# Designing an antibody against a nuclear transport factor 2 family protein

The target was a nuclear transport factor 2 family protein from a Deltaproteobacteria bacterium.

Target sequence: MSAHEELKRATDQILAAASKGDFGPLVTALDDEVEVFSEDVPYRFDGRESYLAFLQIAAAGAESTTISFHQSSCRAISETTGVINSYHRLAATPKGGGMPRVQCGRTTLVLAKRGSQWKIVSAHFSPLPKE

Starting antibody Fv, numbered sequentially along each chain: VH: DVQLQESGPSLVKPSQTLSLTCSVTGDSVAEGLWSWIRKFPGNRLEYMGYVLLGDLTAYNPSLKSRISITRDTSKNQYYLDLNSVTTEDTATYYCANTHRGYWGQGTLVTVSA VL: DIVLTQSPATLSVTPGNSVSLSCRASQSVLDNVHWYQQKSHESPRLLIKFADELASGIPSRFSGSGSGTDFTLSINSVETEDFGMYFCQQLYTMNRTFGGGTKLEIK

A model of the two together, with the target as the first chain:
Amino acid sequence: MSAHEELKRATDQILAAASKGDFGPLVTALDDEVEVFSEDVPYRFDGRESYLAFLQIAAAGAESTTISFHQSSCRAISETTGVINSYHRLAATPKGGGMPRVQCGRTTLVLAKRGSQWKIVSAHFSPLPKE
Amino acid sequence: DVQLQESGPSLVKPSQTLSLTCSVTGDSVAEGLWSWIRKFPGNRLEYMGYVLLGDLTAYNPSLKSRISITRDTSKNQYYLDLNSVTTEDTATYYCANTHRGYWGQGTLVTVSA
Amino acid sequence: DIVLTQSPATLSVTPGNSVSLSCRASQSVLDNVHWYQQKSHESPRLLIKFADELASGIPSRFSGSGSGTDFTLSINSVETEDFGMYFCQQLYTMNRTFGGGTKLEIK
């Protein structure tokens, strides 16, 4: 299986699960030393534990959260490095009811192959620019 | 080398607030996840909570609204305040960055009249 | 709250033998388990991150495995410095509960 086929297979599982509100595959794929820029805070998260903690705090305020990905591109830059670019739509239903909050943006994931597993080493989530 | 050191009273009366300081050298409390953990007599560990970058916090629900964890990035310190203590709060208190494996030495706090 | 049950409570072993310590979660925590060692009068020491990742500076005779609800810490060829308490911790929820511990002692 080519590096591109392996990378696509790994990331398709992550993205498909997230579209169903299952973020387990995403969390498990985070490298221990991942760096993340999130849409919601102006700071970079350094490390899987810090970003996991942020995700848990964010999830505690929502009854449900899904993120769908559109027009995803998958590029194996080398046998062990790849890049995913996508548009995303985040929908979160607040606890206590009410209208879902929707945020649309752009996603970049950088992955490195660690042994037999593709791990997310960098992620960038940014909002769409204003029209 | 990263070092964490707890400081504060070793004896606190019931109904008072327990206040502890963790002083950090060799790393910045402005980044990462900084925890308080306590060990009861009988070797039971309890996670108390953390402060995270952006001053985000999460607390053990059993401590409800008695607990507050804060930080002061200019002093490179973070703090535990535990209100309305009882004798059941007697424990060894640790500050920790558990992901990076950094723990303080622990400080025994006894709650008694 | 997620309950972590560690077994056995006490494990007696002759140095040189291998052991496995169990941690079982009351619901799936995926791979979100850390393992710690605590010797008498010392602070806990991180051994394993996220079920199977060896922490920096930890000897390779330690290893972790498992996912979901069943987790194992293995020590290959126990050394005299390995005796003490071992705790698992789940990080799947914000209340990052610990197991009750396993005491590893000399036989």

All structures and effects described here came from a prediction model rather than experiments, and real binding may differ.

## Along the target's central helix

The first design combined heavy Y50H with light D31A. Heavy Tyr50 had rested against target Ala53 and Ile57, while light Asp31 formed a salt bridge with target Arg48. The pair was predicted to be severely damaging and was dropped. No reliable binding pose emerged, so the smaller ring, the missing charge or both could have been responsible.

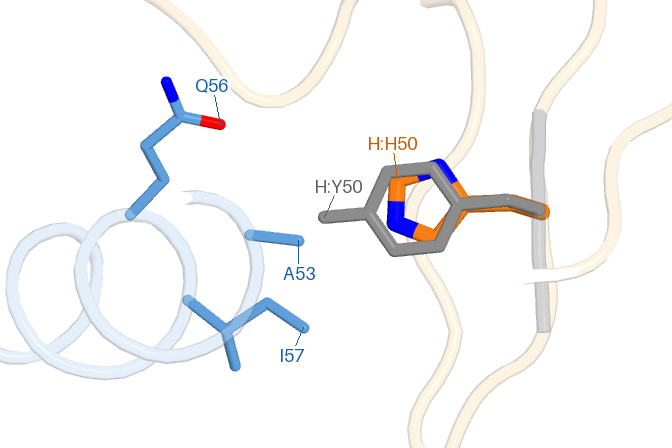
Heavy Y50H, laid onto the earlier design's pose near target Ala53, Gln56 and Ile57, with the old side chain gray, the new one orange and target residues blue. Here and below, any dashes link polar atoms that lie close in one sampled model; the description keeps to bonds found in a majority of the models.

Heavy L33A and light F50Q came next. Heavy Leu33 had only grazed target Glu49, Ser50 and Ala53, and light Phe50 lay against target Arg48 and Glu49. These changes were predicted to destabilize the complex greatly, so the starting antibody remained the current lead. The model could not place this variant with confidence. Both changes removed hydrophobic bulk around target Glu49, a possible cause.

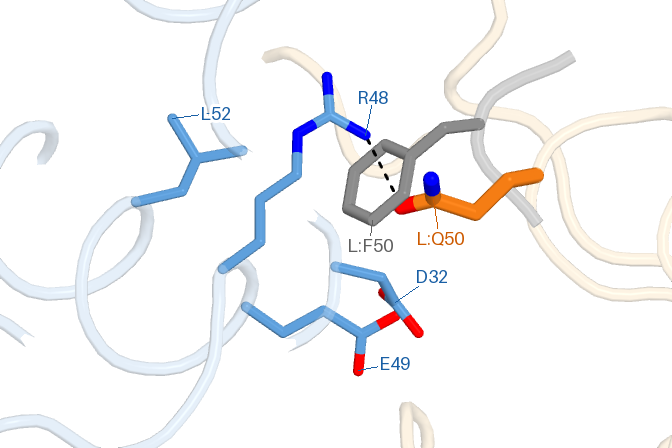
Light F50Q beside target Asp32, Arg48, Glu49 and Leu52.

## The target's loops and the neighboring helix face

Heavy V29R and E31N altered CDR-H1, where Val29 had no consistent contact and Glu31 sat near the like charge of target Asp46. The combination was predicted to be advantageous and became the current lead. Heavy Arg29 formed a salt bridge with target Asp46, despite lying near target Arg44, and heavy Asn31 hydrogen-bonded to the Arg44 backbone. Relieving repulsion and adding polar partners probably helped.

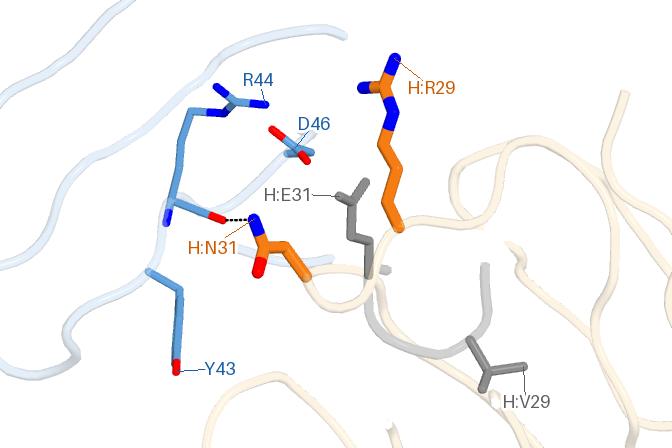
Heavy E31N and V29R near target Tyr43, Arg44 and Asp46.

Another design paired heavy T57Y with light K49H. Heavy Thr57 had merely brushed target Ile57, whereas light Lys49, a framework residue, made salt bridges with target Asp32 and Glu33. The prediction was damaging, and neither change was kept. The tyrosine gained no real contact, and the histidine offered only a hydrogen bond and close contact with target Asp32. A mostly neutral side chain likely suited this acidic patch less well.

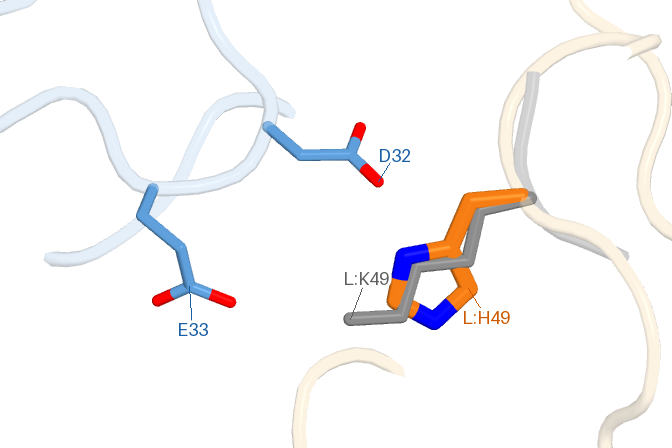
Light K49H next to target Asp32 and Glu33.

Heavy L52F and L56D replaced two CDR-H2 leucines. The first had touched target Ser50, Ala53 and Phe54, and the second target Phe54 and Ile57. This design was predicted to destabilize the complex and was set aside. Heavy Phe52 reached target Phe45 and Ile57, but heavy Asp56 lost target Phe54, and heavy Tyr50 slipped off target Ala53. A charge on this nonpolar patch, or crowding by the new ring, may have been the cost.

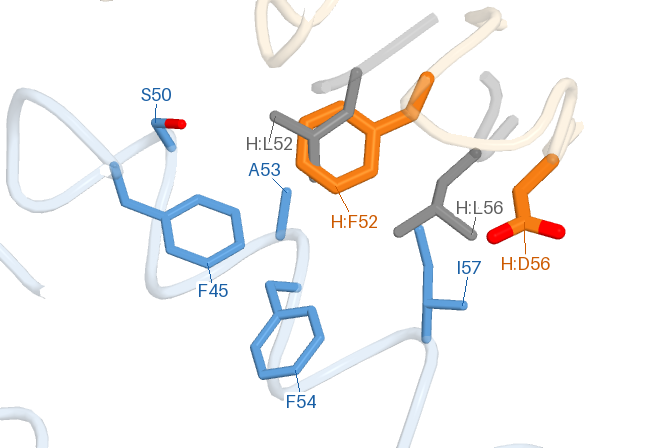
Heavy L52F and L56D among target Phe45, Ser50, Ala53, Phe54 and Ile57.

In the same loop came heavy L53Q and G54R. Heavy Leu53 had leaned on target Tyr43 and Phe45, while heavy Gly54 had no regular partner. Predicted to stabilize the complex, the pair joined the current lead. Heavy Gln53 kept both aromatic contacts, added target Val41 and hydrogen-bonded to the Tyr43 backbone. Heavy Arg54 stretched along target Val41 and Pro42. Long side chains with polar tips seemed to suit a loop offering both nonpolar surface and exposed backbone.

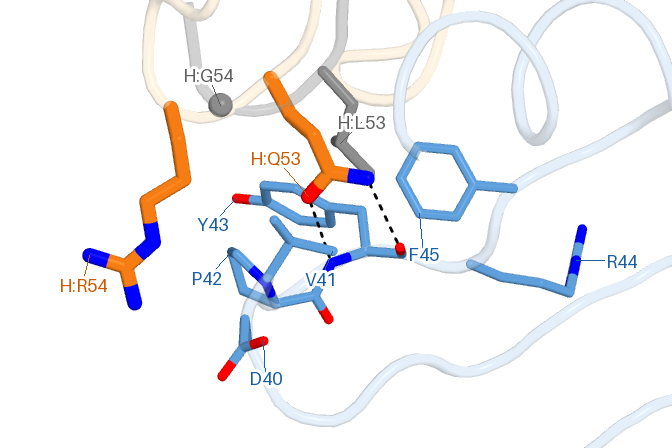
Heavy L53Q and G54R along the target loop from Asp40 to Phe45.

Heavy H99R and light M94P changed both CDR3 loops. Heavy His99 had contacted target Asp32, Gly47 and Glu49, with a backbone hydrogen bond to the last. Light Met94 covered target Gln56, Ile57 and Ala60. The changes were predicted to be damaging and went no further. The arginine found target Glu33 and Asp46 but gave up the histidine's contacts, and the proline touched only target Gln56. One new salt bridge apparently could not repay those losses.

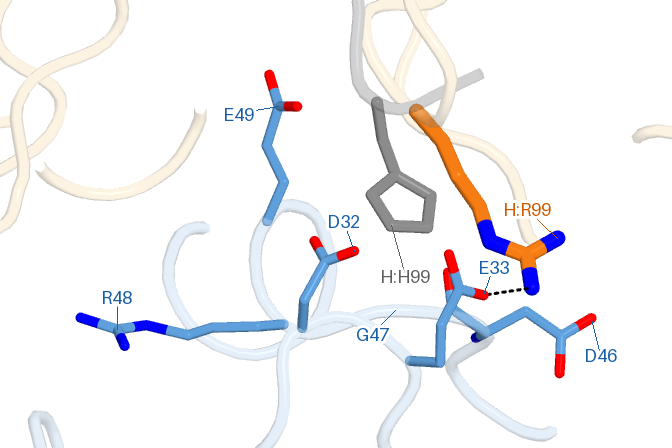
Heavy H99R near target Asp32, Glu33 and Asp46 through Glu49.

Heavy R54L removed the arginine lying along target Val41 and Pro42, and heavy L56V shortened the leucine on target Phe54 and Ile57. A large destabilization was predicted, leaving the current lead unchanged. The new leucine reached only target Pro42 and the valine only target Ile57, while heavy Tyr50 lost a hydrogen bond to the target Ala53 backbone. Shortening both side chains may have loosened the whole loop.

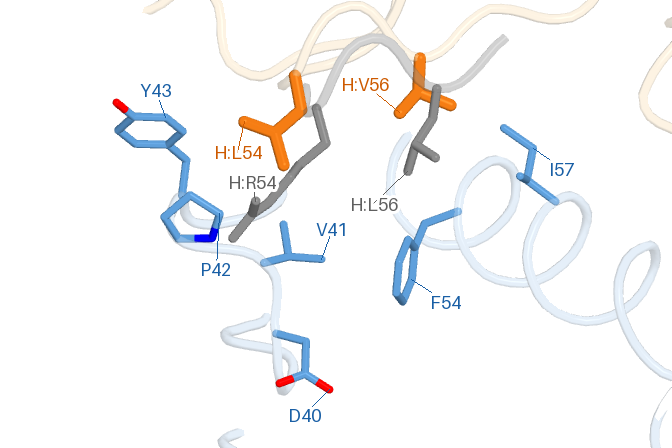
Heavy R54L and L56V with target Asp40 through Tyr43, Phe54 and Ile57.

Heavy R29I and A30R moved an arginine one place along CDR-H1. Heavy Arg29 had paired with target Asp46, and heavy Ala30 touched target Tyr43. The swap was predicted to be tolerated but was not adopted. The salt bridge vanished, while heavy Arg30 kept the tyrosine contact. That bridge therefore looked dispensable, at least with a positive charge still nearby.

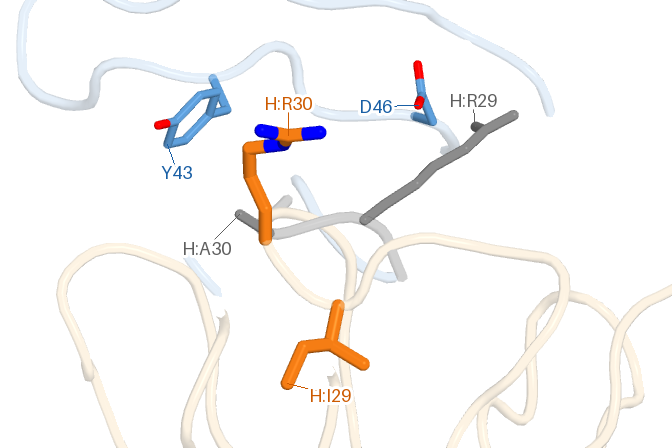
Heavy A30R and R29I near target Tyr43 and Asp46.

## The light-chain side and target Gln56

Light N32L and E53L introduced two leucines. Light Asn32 had hydrogen-bonded to target Arg48, and light Glu53 sat close to the similarly charged target Asp32. Together they were predicted to be advantageous, and the design became the current lead. Light Leu32 settled against target Val27 and Leu52, and light Leu53 against target Asp32. New hydrophobic contact and reduced repulsion plausibly outweighed the lost hydrogen bond and a lost salt bridge between light Lys49 and target Glu33.

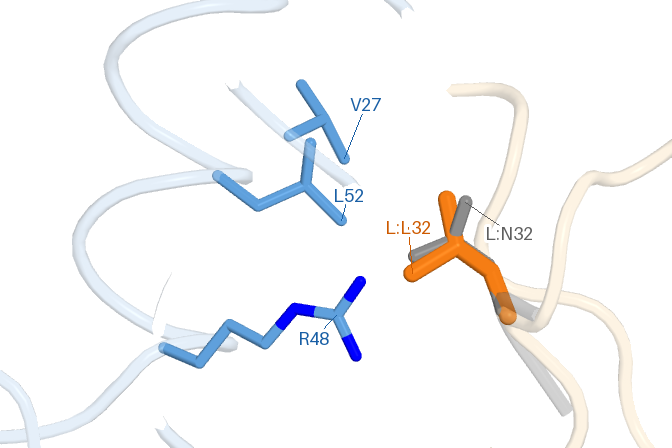
Light N32L with target Val27, Arg48 and Leu52.

Next were heavy Y50R and light Y92F. Heavy Tyr50 had contacted target Ala53 and Ile57 and hydrogen-bonded to the Ala53 backbone, while light Tyr92 bound target Gln56 through its own backbone. The predicted effect was neutral, so the current lead stood. All these contacts survived, suggesting that arginine could supply the tyrosine's reach and hydrogen bond.

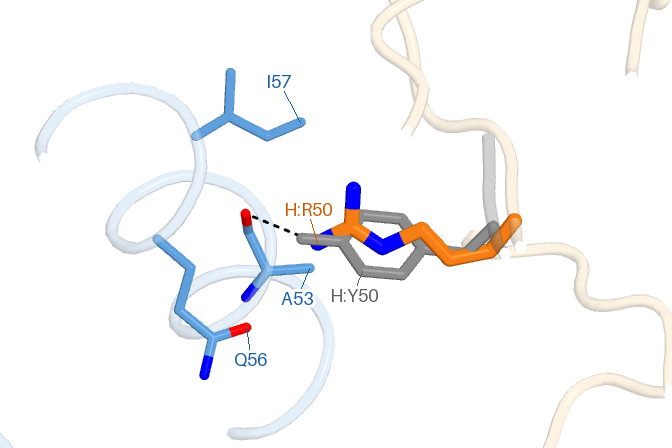
Heavy Y50R beside target Ala53, Gln56 and Ile57.

Heavy A58Y enlarged a residue that scarcely met target Ile57, and light Y92D again replaced the tyrosine whose backbone bound target Gln56. This design was predicted to be tolerated, without displacing the current lead. Heavy Tyr58 found no lasting partner. The light-chain hydrogen bond persisted, probably because it needed no particular side chain.

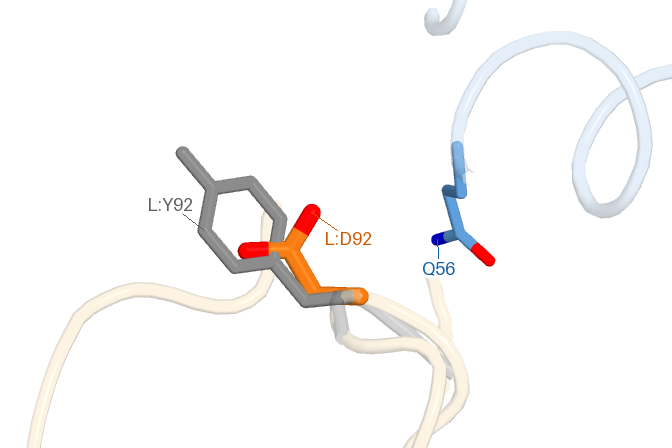
Light Y92D next to target Gln56.

Heavy Y50R, at the tyrosine on target Ala53 and Ile57, returned alongside light R96Q. Light Arg96 had made a salt bridge with target Glu49, touched Ala53 and hydrogen-bonded to Gln56. Little change in stability was predicted, and the pair was not kept. The glutamine lost all those contacts, but heavy Arg50 now bonded to target Gln56, perhaps compensating in part.

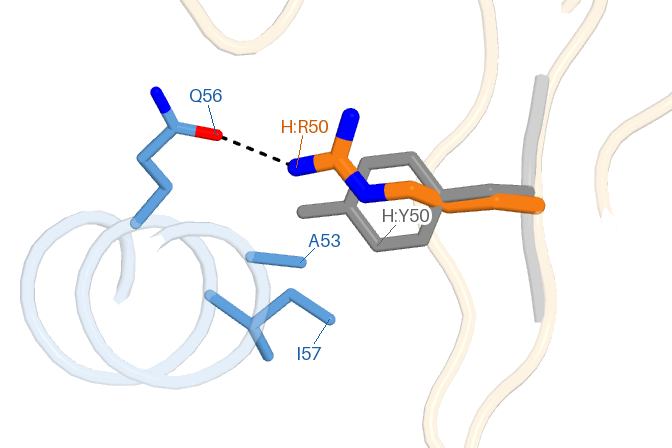
Heavy Y50R, from the design with light R96Q, near target Ala53, Gln56 and Ile57.

## Around target Phe54 and Glu49

Heavy L56Y and light R96F put rings in place of the leucine on target Phe54 and Ile57 and the arginine bridging to target Glu49. The combination was predicted to be tolerated, and the current lead stayed. Heavy Tyr56 retained both contacts and added target Val41, while light Phe96 hardly reached the target. The arginine's salt bridge again appeared nonessential.

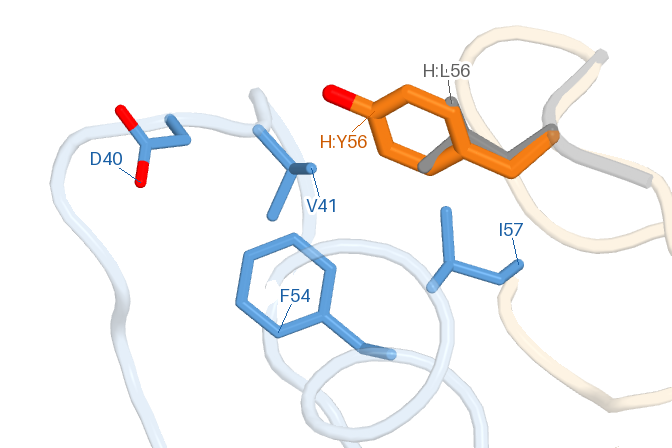
Heavy L56Y among target Asp40, Val41, Phe54 and Ile57.

Heavy L52M and T98A followed. Heavy Leu52 had sat on target Ala53 and Phe54, and heavy Thr98 hydrogen-bonded to target Glu49. Stability was predicted to hold steady, and neither change advanced. The methionine also reached target Phe45, possibly offsetting the hydrogen bonds to target Glu49 lost at heavy positions 98 and 99.

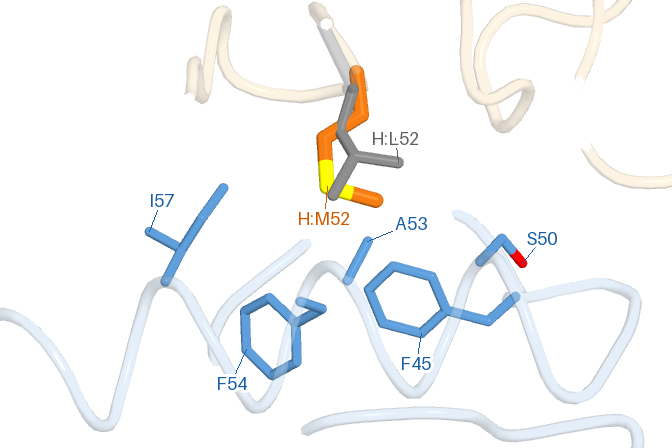
Heavy L52M with target Phe45, Ser50, Ala53, Phe54 and Ile57.

Heavy L33Y and light F50W added bulk. Heavy Leu33 by now lay against target Glu49, Ser50 and Ala53, and light Phe50 against target Asp32, Arg48 and Glu49. The prediction was that both together were tolerated, with no reason to replace the current lead. The tyrosine hydrogen-bonded to target Glu49 and the tryptophan to target Asp32. Light Arg96 lost its salt bridge and light Leu30 its contact with target Val27, so gains and losses may have cancelled.

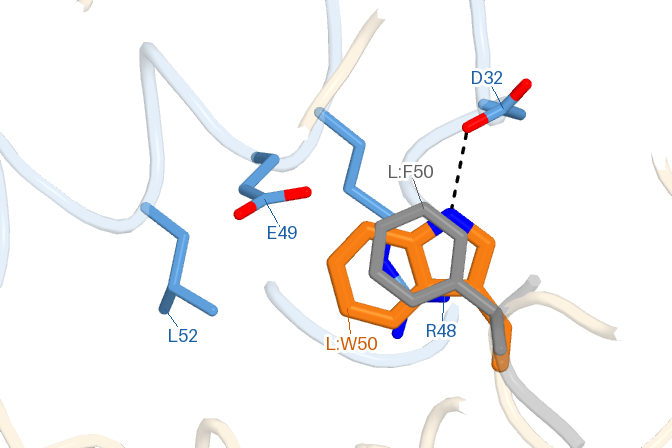
Light F50W beside target Asp32, Arg48, Glu49 and Leu52.

Heavy N31D replaced the asparagine bonded to target Asp46 and the Arg44 backbone, while heavy L56S trimmed the leucine on target Phe54 and Ile57. This design was predicted to be neutral and was not carried forward. Both new residues made only glancing contact, and the contacts did not explain why so little changed.

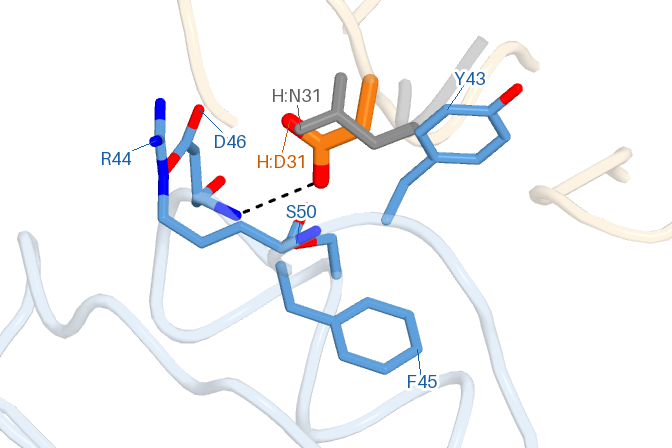
Heavy N31D near target Tyr43 through Asp46 and Ser50.

## The whole interface

The best design carried heavy V29R, E31N, L53Q and G54R with light N32L and E53L. It was predicted to form a far more stable complex than the starting antibody, with a confidently modelled interface.

Final sequences: VH: DVQLQESGPSLVKPSQTLSLTCSVTGDSRANGLWSWIRKFPGNRLEYMGYVLQRDLTAYNPSLKSRISITRDTSKNQYYLDLNSVTTEDTATYYCANTHRGYWGQGTLVTVSA VL: DIVLTQSPATLSVTPGNSVSLSCRASQSVLDLVHWYQQKSHESPRLLIKFADLLASGIPSRFSGSGSGTDFTLSINSVETEDFGMYFCQQLYTMNRTFGGGTKLEIK

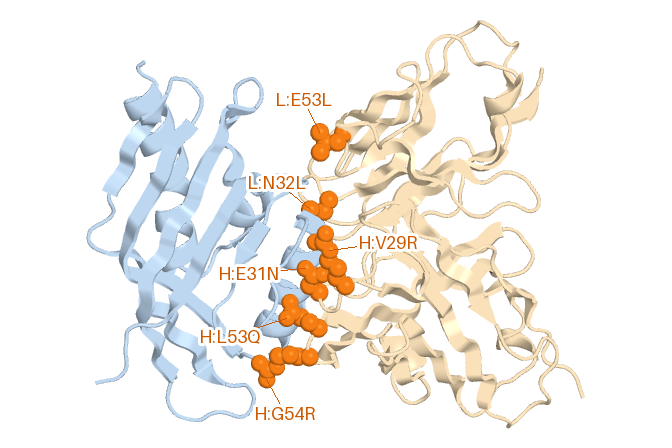
The final complex, with the target pale blue, the antibody pale orange and side chains that differ from the start as orange spheres.

Because changes came in pairs, individual credit remained uncertain. The predictions favored long, polar-tipped residues at heavy 53 and 54 against the target's Asp40–Phe45 loop, and a leucine at light 32 against target Val27 and Leu52. They also favored replacing the glutamates at heavy 31 and light 53, which faced target aspartates, although aspartate at heavy 31 was tolerated.

Along the central helix, the predictions supported leucine or tyrosine at heavy 33, tyrosine or arginine at heavy 50, leucine or methionine at heavy 52, and an aromatic ring at light 50. Light Asp31 and Lys49 supplied complementary charges, and heavy His99 and light Met94 provided broad contact. Designs replacing any of those four fared worse, whereas light 92 and 96 accepted varied side chains.

The predictions argued against shrinking heavy 33 and light 50 together, shortening heavy 54 and 56 together, and combining a ring at heavy 52 with an acid at heavy 56 on the target's Phe54–Ile57 patch.